Engineer: The target is a DUF4406 domain-containing protein from Eubacteriales: MTNTKNKLVYICHEFGGKQENADKVAELIKKLIKVYSNICFLSPHHATGFFYHDVKYDKGMEYCLTLLDMCDEMWVFGSKSMSKGCLIEKEYCRKYKIPIVEKG

The starting binder is a nanobody: QVQLVESGGGLVQAGGSLRLSCAASGSIPSSNLSGWYRQAPGKQRELVAAIVTPGLIAYADSVKGRFTISRDNAKNTVYLQMNSLKPGDTAVYYCNLDFKRGGKYYDYWGQGTQVTVSS

Here is the predicted structure of the unmutated complex.
């Protein structure tokens, strides 16, 4: 039988400090939990996004990467997977051997 | 008000090199997210490279190993060193700069510089 421990998955999605992107990720996760009962999804937009404008860009990225380091893998969503922030996160995953799953 | 001015584009033979510069006019925070995008005729604009700090840089797979992004905060300038150029690198290259100031998010684009790589 498989391990019942949840896998922790980082959601890579464009943000830019915009509530509409956070809302998109919230709706996405609501759909994902109906399909993946053994996955805990981590949204950096909801964990660090509410103070996005209160910190410098490099510090904000540092917080997101700290969260990513705790995750088992990163899932990349949206046609905007080429956002600068997402590209930085993908390179981080490659360097530290965190699996990347392209979800579209 | 910030304006971004790209320079360094032009016509070059395949295998050649070009260095693009993007100078920002005005006051910008040293903590910013800078990048280069490109758009070839009939194609969607694509991200080429991004930089937050010297330790937080990323490249599109199609340019990795050939292009190098860097930033000089004292000059408010972002660079793209393009080596081993291929005809497929032909595009208009755009500089993009994001930063935060006074509780607001700012997103600026340059007007672009043409890079043409002949075979």
């Amino acid at each position: 039988m498989t391990n019942t421990k949840n896998k922790l998955v980082y959601i890579c999605h464009e943000f830019g400090g915009k509530q509409e992107n956070a809302d998109k990720v919230a709706e996405l996760i609501k759909k994902l939990i109906k399909v993946y009962s053994n996955i805990c999804f981590l949204s950096p937009h909801h964990a660090t996004g509410f103070f996005y404008h209160d910190v410098k860009y490099d510090k904000g990225m540092e917080y997101c990467l700290t969260l990513l380091d705790m995750c088992d893998e990163m899932w990349v969503f949206g046609s905007k997977s080429m956002s600068k922030g997402c590209l930085i996160e993908k390179e981080y995953c490659r360097k530290y051997k965190i699996p990347i799953v392209e979800k579209g | 008000q910030v304006q971004l001015v790209e320079s360094g584009g032009g016509l070059v033979q395949a295998g050649g090199s070009l260095r693009l510069s993007c100078a920002a006019s005005g006051s910008i925070p040293s903590s910013n997210l800078s990048g280069w995008y490109r758009q070839a005729p009939g194609k969607q604009r694509e991200l080429v490279a991004a930089i937050v700090t010297p330790g937080l840089i990323a490249y599109a797979d199609s340019v990795k190993g050939r292009f190098t992004i860097s930033r000089d905060n004292a000059k408010n300038t972002v660079y793209l060193q393009m080596n081993s150029l291929k005809p497929g690198d032909t595009a208009v290259y755009y500089c993009n700069l994001d930063f935060k100031r006074g509780g607001k998010y700012y997103d600026y684009w340059g007007q672009g510089t043409q890079v043409t790589v002949s075979s």

How does it sit?

Analyst: Every structure and effect on binding here is a model's prediction, presumably a reasonable guess but never a measurement. Numbering runs sequentially along each chain, not by an antibody scheme. The binder's CDR1 and CDR3 meet the target around Y52 to D58, while CDR2 and nearby framework lie along the target helix bearing K84, L87, I88 and E91.

Engineer: Take L33S, A58Y and K100M. What do the original residues touch?

Analyst: In CDR1, L33 packs against target Y57 and K84. In CDR2, A58 rests on target L87, I88 and E91. In CDR3, K100 hydrogen-bonds to the backbone of target Y52 and V55. The variant underperforms badly in silico, with no reliable pose. Lost packing, crowding and methionine's inability to replace those bonds could all contribute.

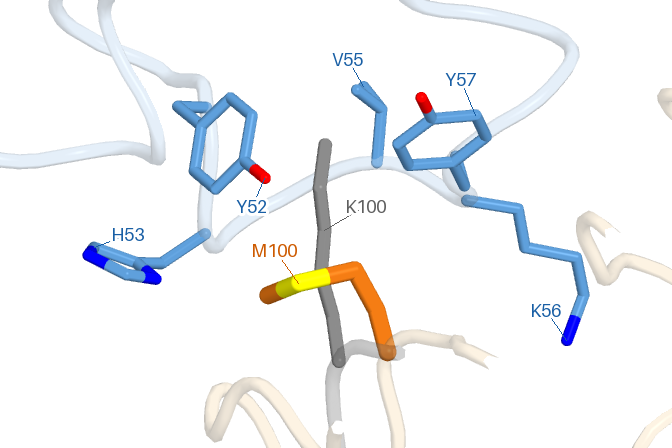
K100M is shown near target Y52, H53, V55 and Y57, with the old side chain gray, the new one orange and target residues blue. Each close-up shows one of several predicted models, with close polar atoms joined by dashes; only those that persist from model to model count as bonds in the text.

Engineer: What about A58I with Y59W? A58 sits against the helix, and its CDR2 neighbor Y59 grazes target L87 and R94.

Analyst: This pair falls far short in silico and finds no dependable placement. Both side chains grow, so crowding is plausible.

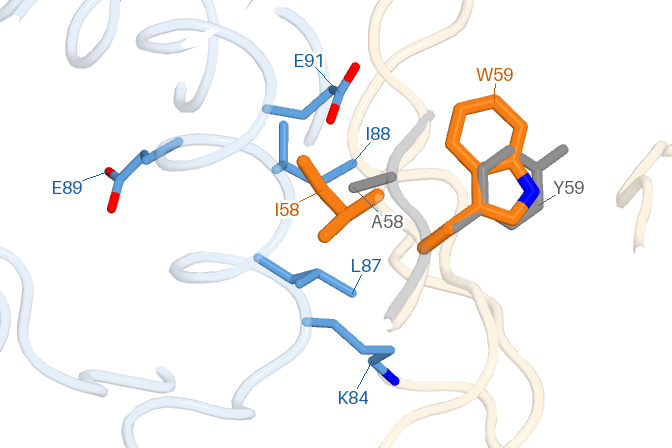
A58I and Y59W are overlaid on the earlier pose near target L87, I88 and E91.

Engineer: And A58L at that same helix contact, plus N32L, where CDR1 only brushes target Y57?

Analyst: It underperforms heavily in silico, again without a trustworthy pose. Every variant so far enlarges binder position 58, suggesting little room there, though none changes it alone.

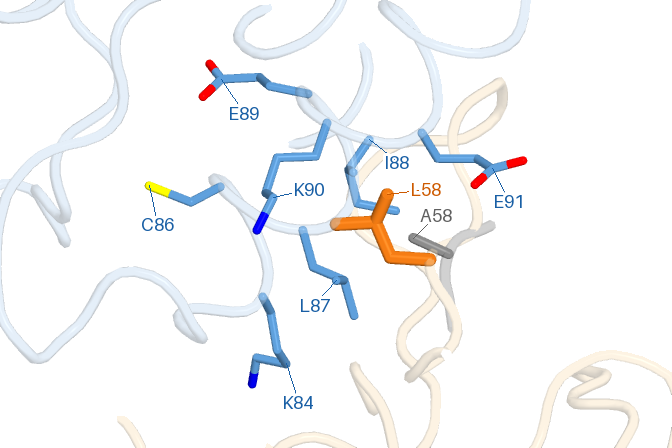
A58L is overlaid on the earlier pose near target L87, I88 and E91.

Engineer: How do L33I and N96H fare? L33 lies against target Y57 and K84, and N96 in CDR3 hydrogen-bonds to that lysine.

Analyst: They underperform in silico, leaving the pose uncertain. Isoleucine branches nearer the backbone than leucine and histidine is bulkier than asparagine, so either might disturb the fit around target K84.

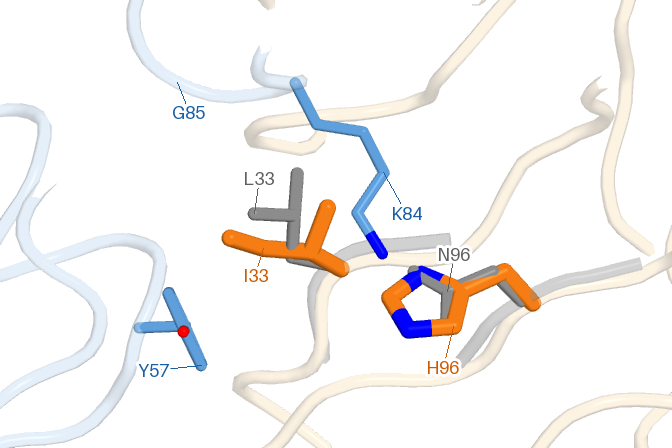
L33I and N96H are overlaid on the earlier pose near target Y57 and K84.

Engineer: Suppose L33T changes the same leucine, alongside I57S, where CDR2 lightly touches target I88 and E91.

Analyst: The result is far weaker in silico, with no settled pose. Shorter, more polar threonine probably covers the target's tyrosine ring and lysine stem poorly, though I57S may share responsibility.

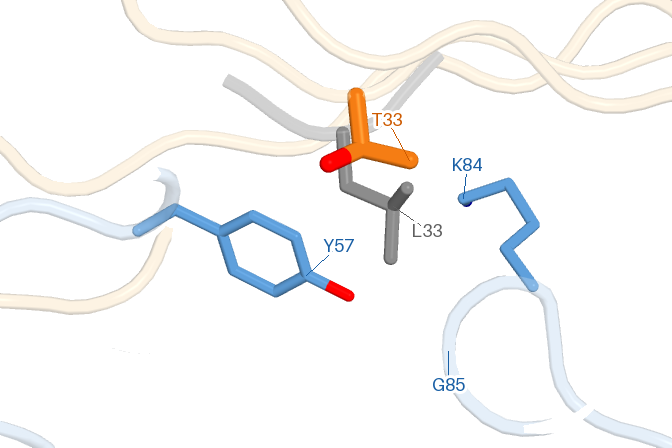
L33T is shown near target Y57 and K84.

Engineer: What happens with S31A, L56Q and Y59R?

Analyst: S31 in CDR1 packs on target K56 and hydrogen-bonds to the backbone of target Y57 and D58 and to the D58 side chain. L56 in CDR2 meets target L65 and I88, while Y59 skims the helix. In silico the combination underperforms, and its placement is unresolved. Removing a hydroxyl and making a hydrophobic contact polar are both plausible costs.

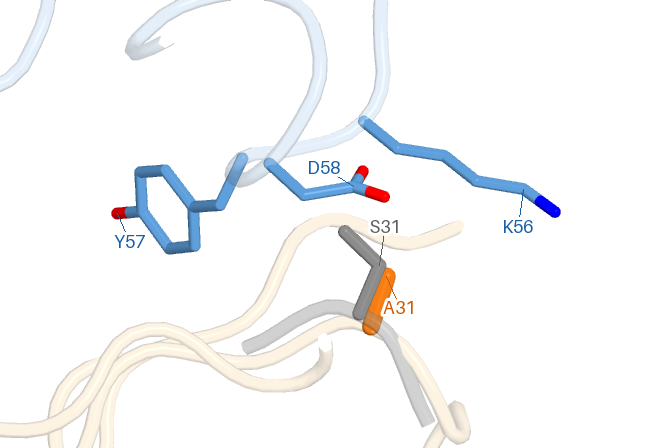
S31A is shown near target K56, Y57 and D58.

Engineer: Consider L33D, at the contact with target Y57 and K84, and A58G, which removes the methyl facing the helix.

Analyst: Together they underperform by a wide margin in silico and give no credible pose. Aspartate could in principle pair with target K84, but that may not repay lost hydrophobic packing. Glycine's own effect is unclear.

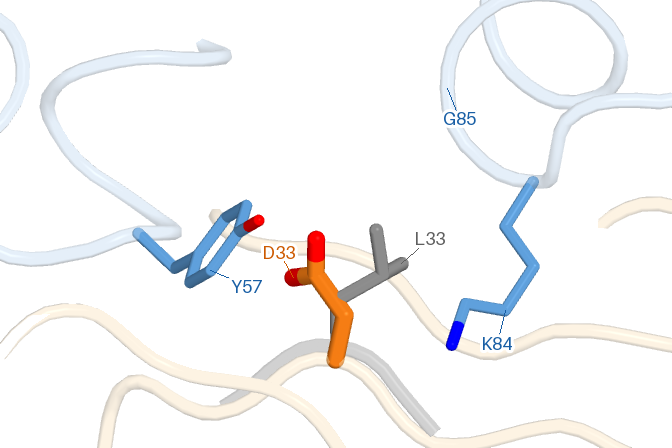
L33D is overlaid on the earlier pose near target Y57 and K84.

Engineer: And A58G with I57T? Both original residues face target I88 and E91, the isoleucine only loosely.

Analyst: This variant strongly outperforms the start in silico and becomes the running best. T57 and G58 touch the helix only lightly. Binder V52 gains packing on target Y57, while framework Y37 leaves target K84. Removing the methyl may let CDR2 settle more comfortably, although threonine could contribute. It also points to L33D as the likelier problem in the previous pair.

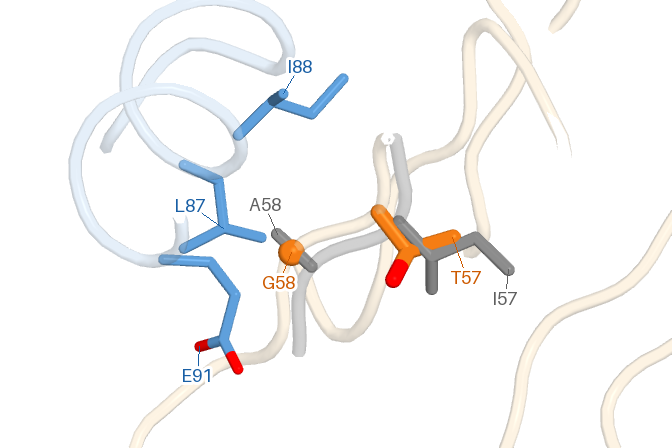
A58G and I57T are shown near target L87, I88 and E91.

Engineer: On that background, what about N32V, G55R and G103Q?

Analyst: N32 brushes target Y57, G55 in CDR2 has no lasting contact, and G103 in CDR3 just reaches target H53. The trio outperforms the running best in silico, and all are carried forward. Q103 packs on target H53, V32 remains a glancing contact, and R55 stays unengaged. Elsewhere, binder T53 gains target D58, and binder L56 shifts from target L65 to M61. Glutamine's added reach is an appealing explanation, but it isn't isolated.

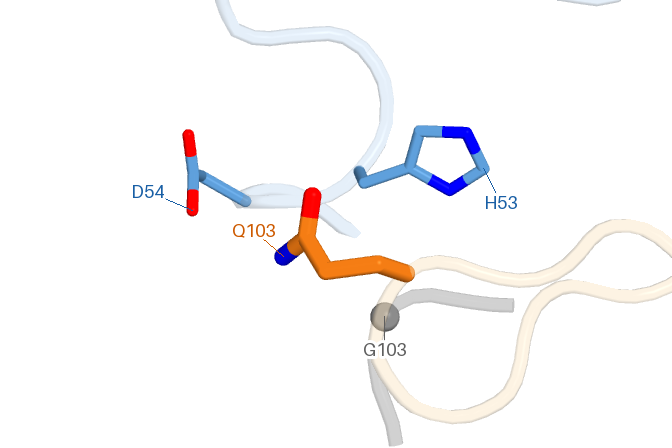
G103Q is shown near target H53 and D54.

Engineer: How about V52A and G58A? V52 in CDR2 packs on target Y57, D58 and I88, and G58 skims the helix.

Analyst: In silico they underperform sharply. A58 again packs on target L87, I88 and E91, but A52 keeps only a faint touch on target I88. Valine probably links the two target surfaces in a way alanine cannot, and the restored methyl may also interfere.

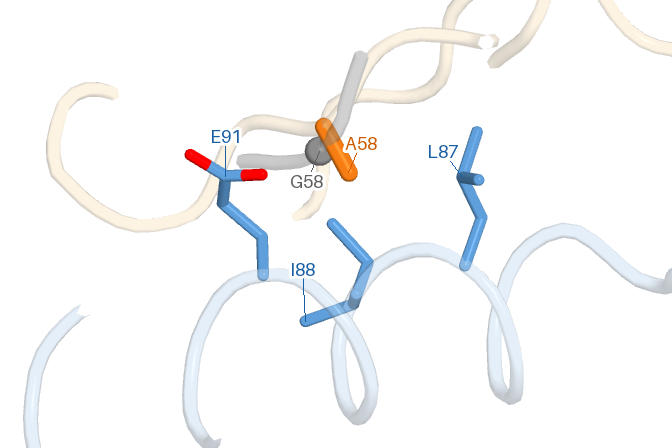
G58A is shown near target L87, I88 and E91.

Engineer: What do Y105P and D107S do in CDR3? Y105 currently rests on target G16 and Y52, and D107 has no stable contact.

Analyst: They outperform the running best in silico, so both are kept. P105 packs on target H53, binder Q103 gains a backbone hydrogen bond to that histidine, and S107 remains unengaged. Binder V52 adds target M61 as binder L56 returns to target L65. Proline may steady the loop, though losing the aspartate's charge could matter too.

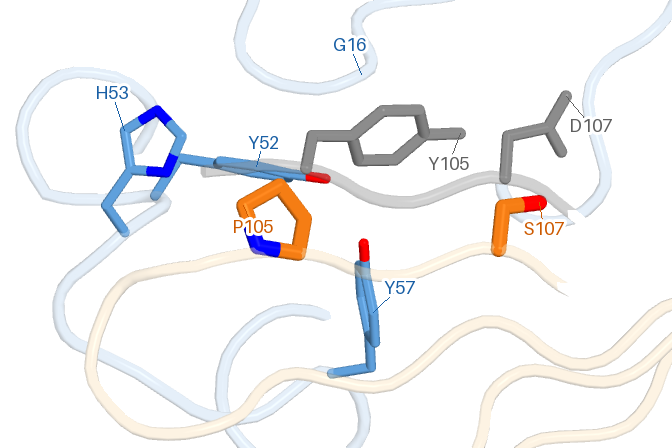
Y105P and D107S are shown near target G16, Y52, H53 and Y57.

Engineer: Take D98E and P105D. D98 in CDR3 packs on target Y57 and forms a salt bridge with target K84, while P105 leans on target H53.

Analyst: The variant is about level in silico, and the running best stays. E98 preserves the bridge. D105 adds another with target K18 and hydrogen-bonds to target H53, but binder S31 loses its bonds to target D58. Gains and losses may cancel, and proline is evidently not the only workable choice.

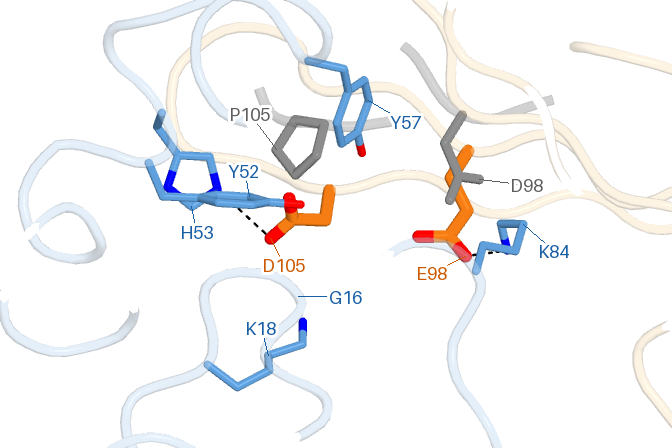
P105D and D98E are shown near target K18, H53, Y57 and K84.

Engineer: What if D98N alters that bridging residue, while Y59W replaces the tyrosine grazing target L87, E91 and R94?

Analyst: That underperforms in silico. W59 packs on target E91, and N98 still meets target Y57, but the salt bridge is gone. Because asparagine is nearly aspartate's size, lost charge is a likely cause, with tryptophan's share unknown.

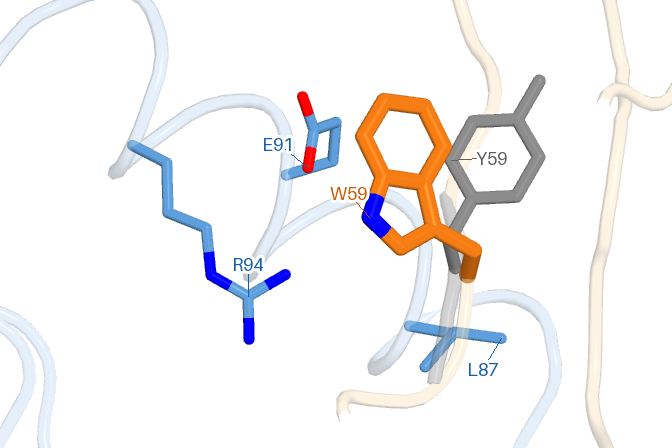
Y59W is shown near target L87, E91 and R94.

Engineer: And S31Y, Y59F and K100R? S31 bonds to target Y57 and D58, Y59 is peripheral, and K100 bonds to the backbone of target Y52 and V55.

Analyst: This set underperforms severely in silico. Y31 packs on target D58 without serine's hydrogen bonds, and F59 stays peripheral. R100 keeps the backbone bonds and adds one to target Y57, but binder Q103 loses its bond to target H53 and binder P105 its packing there. Extra bulk may unsettle both CDR1 and CDR3.

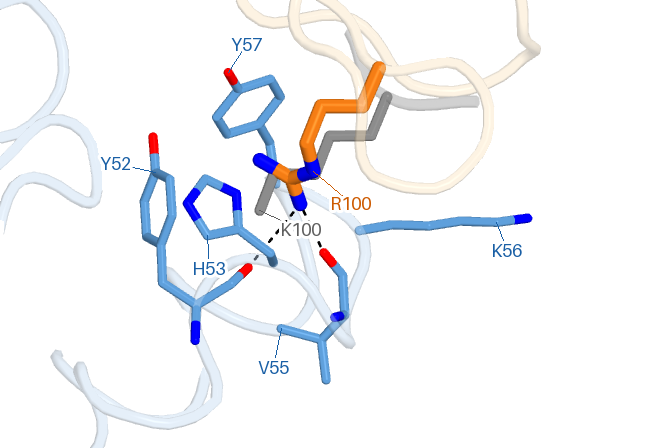
K100R is shown near target Y52, H53, V55 and Y57.

Engineer: Where do L33I, A50E and T57H lead?

Analyst: L33 contacts target Y57 and K84, A50 in CDR2 nestles against target K84 and I88, and T57 brushes target I88 and E91. The variant trails far behind in silico, with no convincing pose. Glutamate may be too large and polar for the alanine's place, despite the nearby lysine, and isoleucine may again fit poorly.

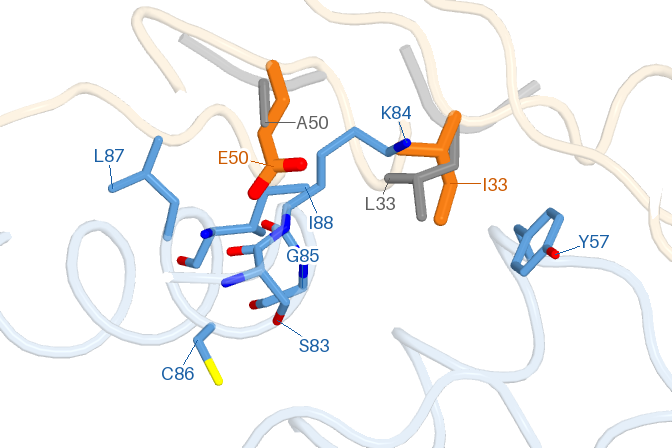
L33I and A50E are overlaid on the earlier pose near target Y57, K84 and I88.

Engineer: What about N96H with D98A, changing both the hydrogen bond and the salt bridge to target K84?

Analyst: The pair underperforms in silico. H96 keeps the hydrogen bond and binder Y37 adds one, while A98 retains only packing on target Y57. As with D98N, neutral partners seem unable to replace the charge. Histidine's bond also makes L33I more suspect in their earlier pairing, though the background differs.

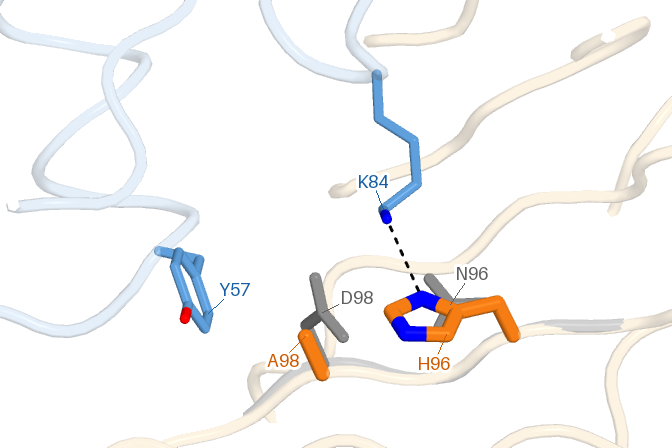
D98A and N96H are shown near target Y57 and K84.

Engineer: Consider S31W, S34Y and D98Y. S31 bonds to target Y57 and D58, S34 in CDR1 grazes target K84, and D98 pairs with it.

Analyst: They underperform drastically in silico, and no reliable pose emerges. Large rings probably crowd the interface while removing the serine bonds and salt bridge.

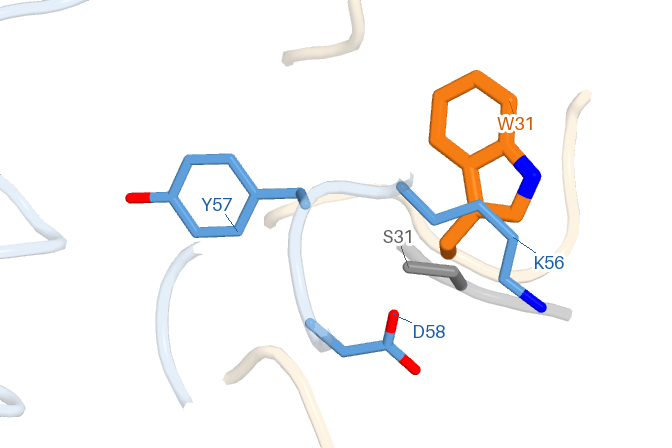
S31W is shown near target K56, Y57 and D58.

Engineer: How do S31H, L56Y and F99L compare? S31 has those same bonds, L56 packs on target L65, and F99 in CDR3 brushes target Y57.

Analyst: In silico, they underperform the running best. Y56 reaches target M61 and L65, and L99 remains a light contact. H31 keeps packing on target K56 but loses the hydrogen bonds, suggesting that a larger polar residue cannot reproduce serine's geometry.

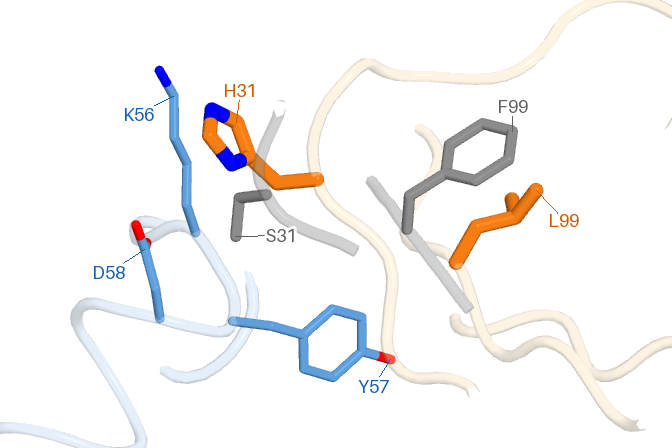
S31H and F99L are shown near target K56, Y57 and D58.

Engineer: And A50G with T57R? A50 packs on target K84 and I88, while T57 lightly touches target I88 and E91.

Analyst: This variant underperforms in silico. G50 only grazes target L87 and I88, and R57 forms no salt bridge with target E91. The alanine's methyl probably fills useful space, although arginine may carry its own cost.

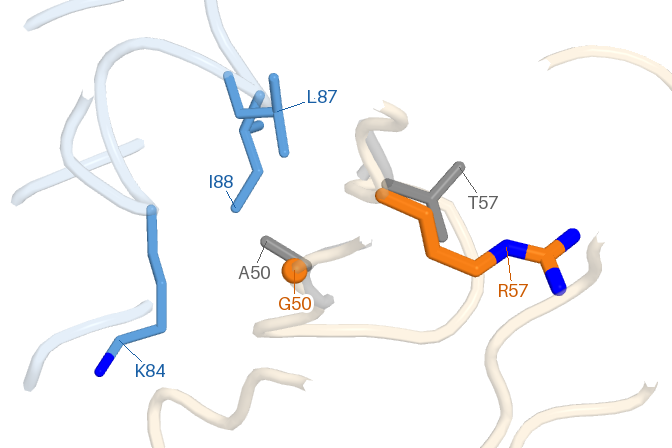
A50G and T57R are shown near target K84, L87 and I88.

Engineer: Which design is best overall?

Analyst: The one carrying N32V, G55R, I57T, A58G, G103Q, Y105P and D107S. It far outperforms the start in silico and has a confidently predicted interface. Its sequence is: QVQLVESGGGLVQAGGSLRLSCAASGSIPSSVLSGWYRQAPGKQRELVAAIVTPRLTGYADSVKGRFTISRDNAKNTVYLQMNSLKPGDTAVYYCNLDFKRGQKPYSYWGQGTQVTVSS

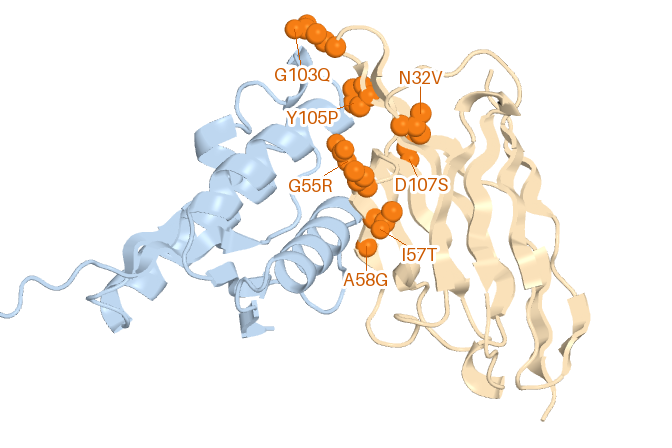
The final complex shows the target in pale blue, the binder in pale orange and side chains that differ from the start as orange spheres.

Engineer: So what does this target want from a binder?

Analyst: The predictions favor compact hydrophobic packing around target Y57, K84 and I88, supplied by binder L33, A50 and V52, with binder L47 and L56 extending it to target L87 and L65. Along the helix they favor glycine at binder position 58, paired here with T57.

For polar contacts, they favor small S31 facing target D58, an acid at binder position 98 and a hydrogen-bond partner at 96 for target K84, and K100 reaching the backbone of target Y52 and V55. Binder Q103 and P105 engage target H53, and Q103 also bonds to target D54. Framework D61 and K64 pair with target R94 and E91, though neither is varied.

On the binder, the predictions argue against replacing L33, adding bulk at 31 or 58, shrinking A50 or V52, putting a large charged residue at 50, or neutralizing 98. Since every variant combines mutations, these preferences remain inferences, firmest where a pattern recurs.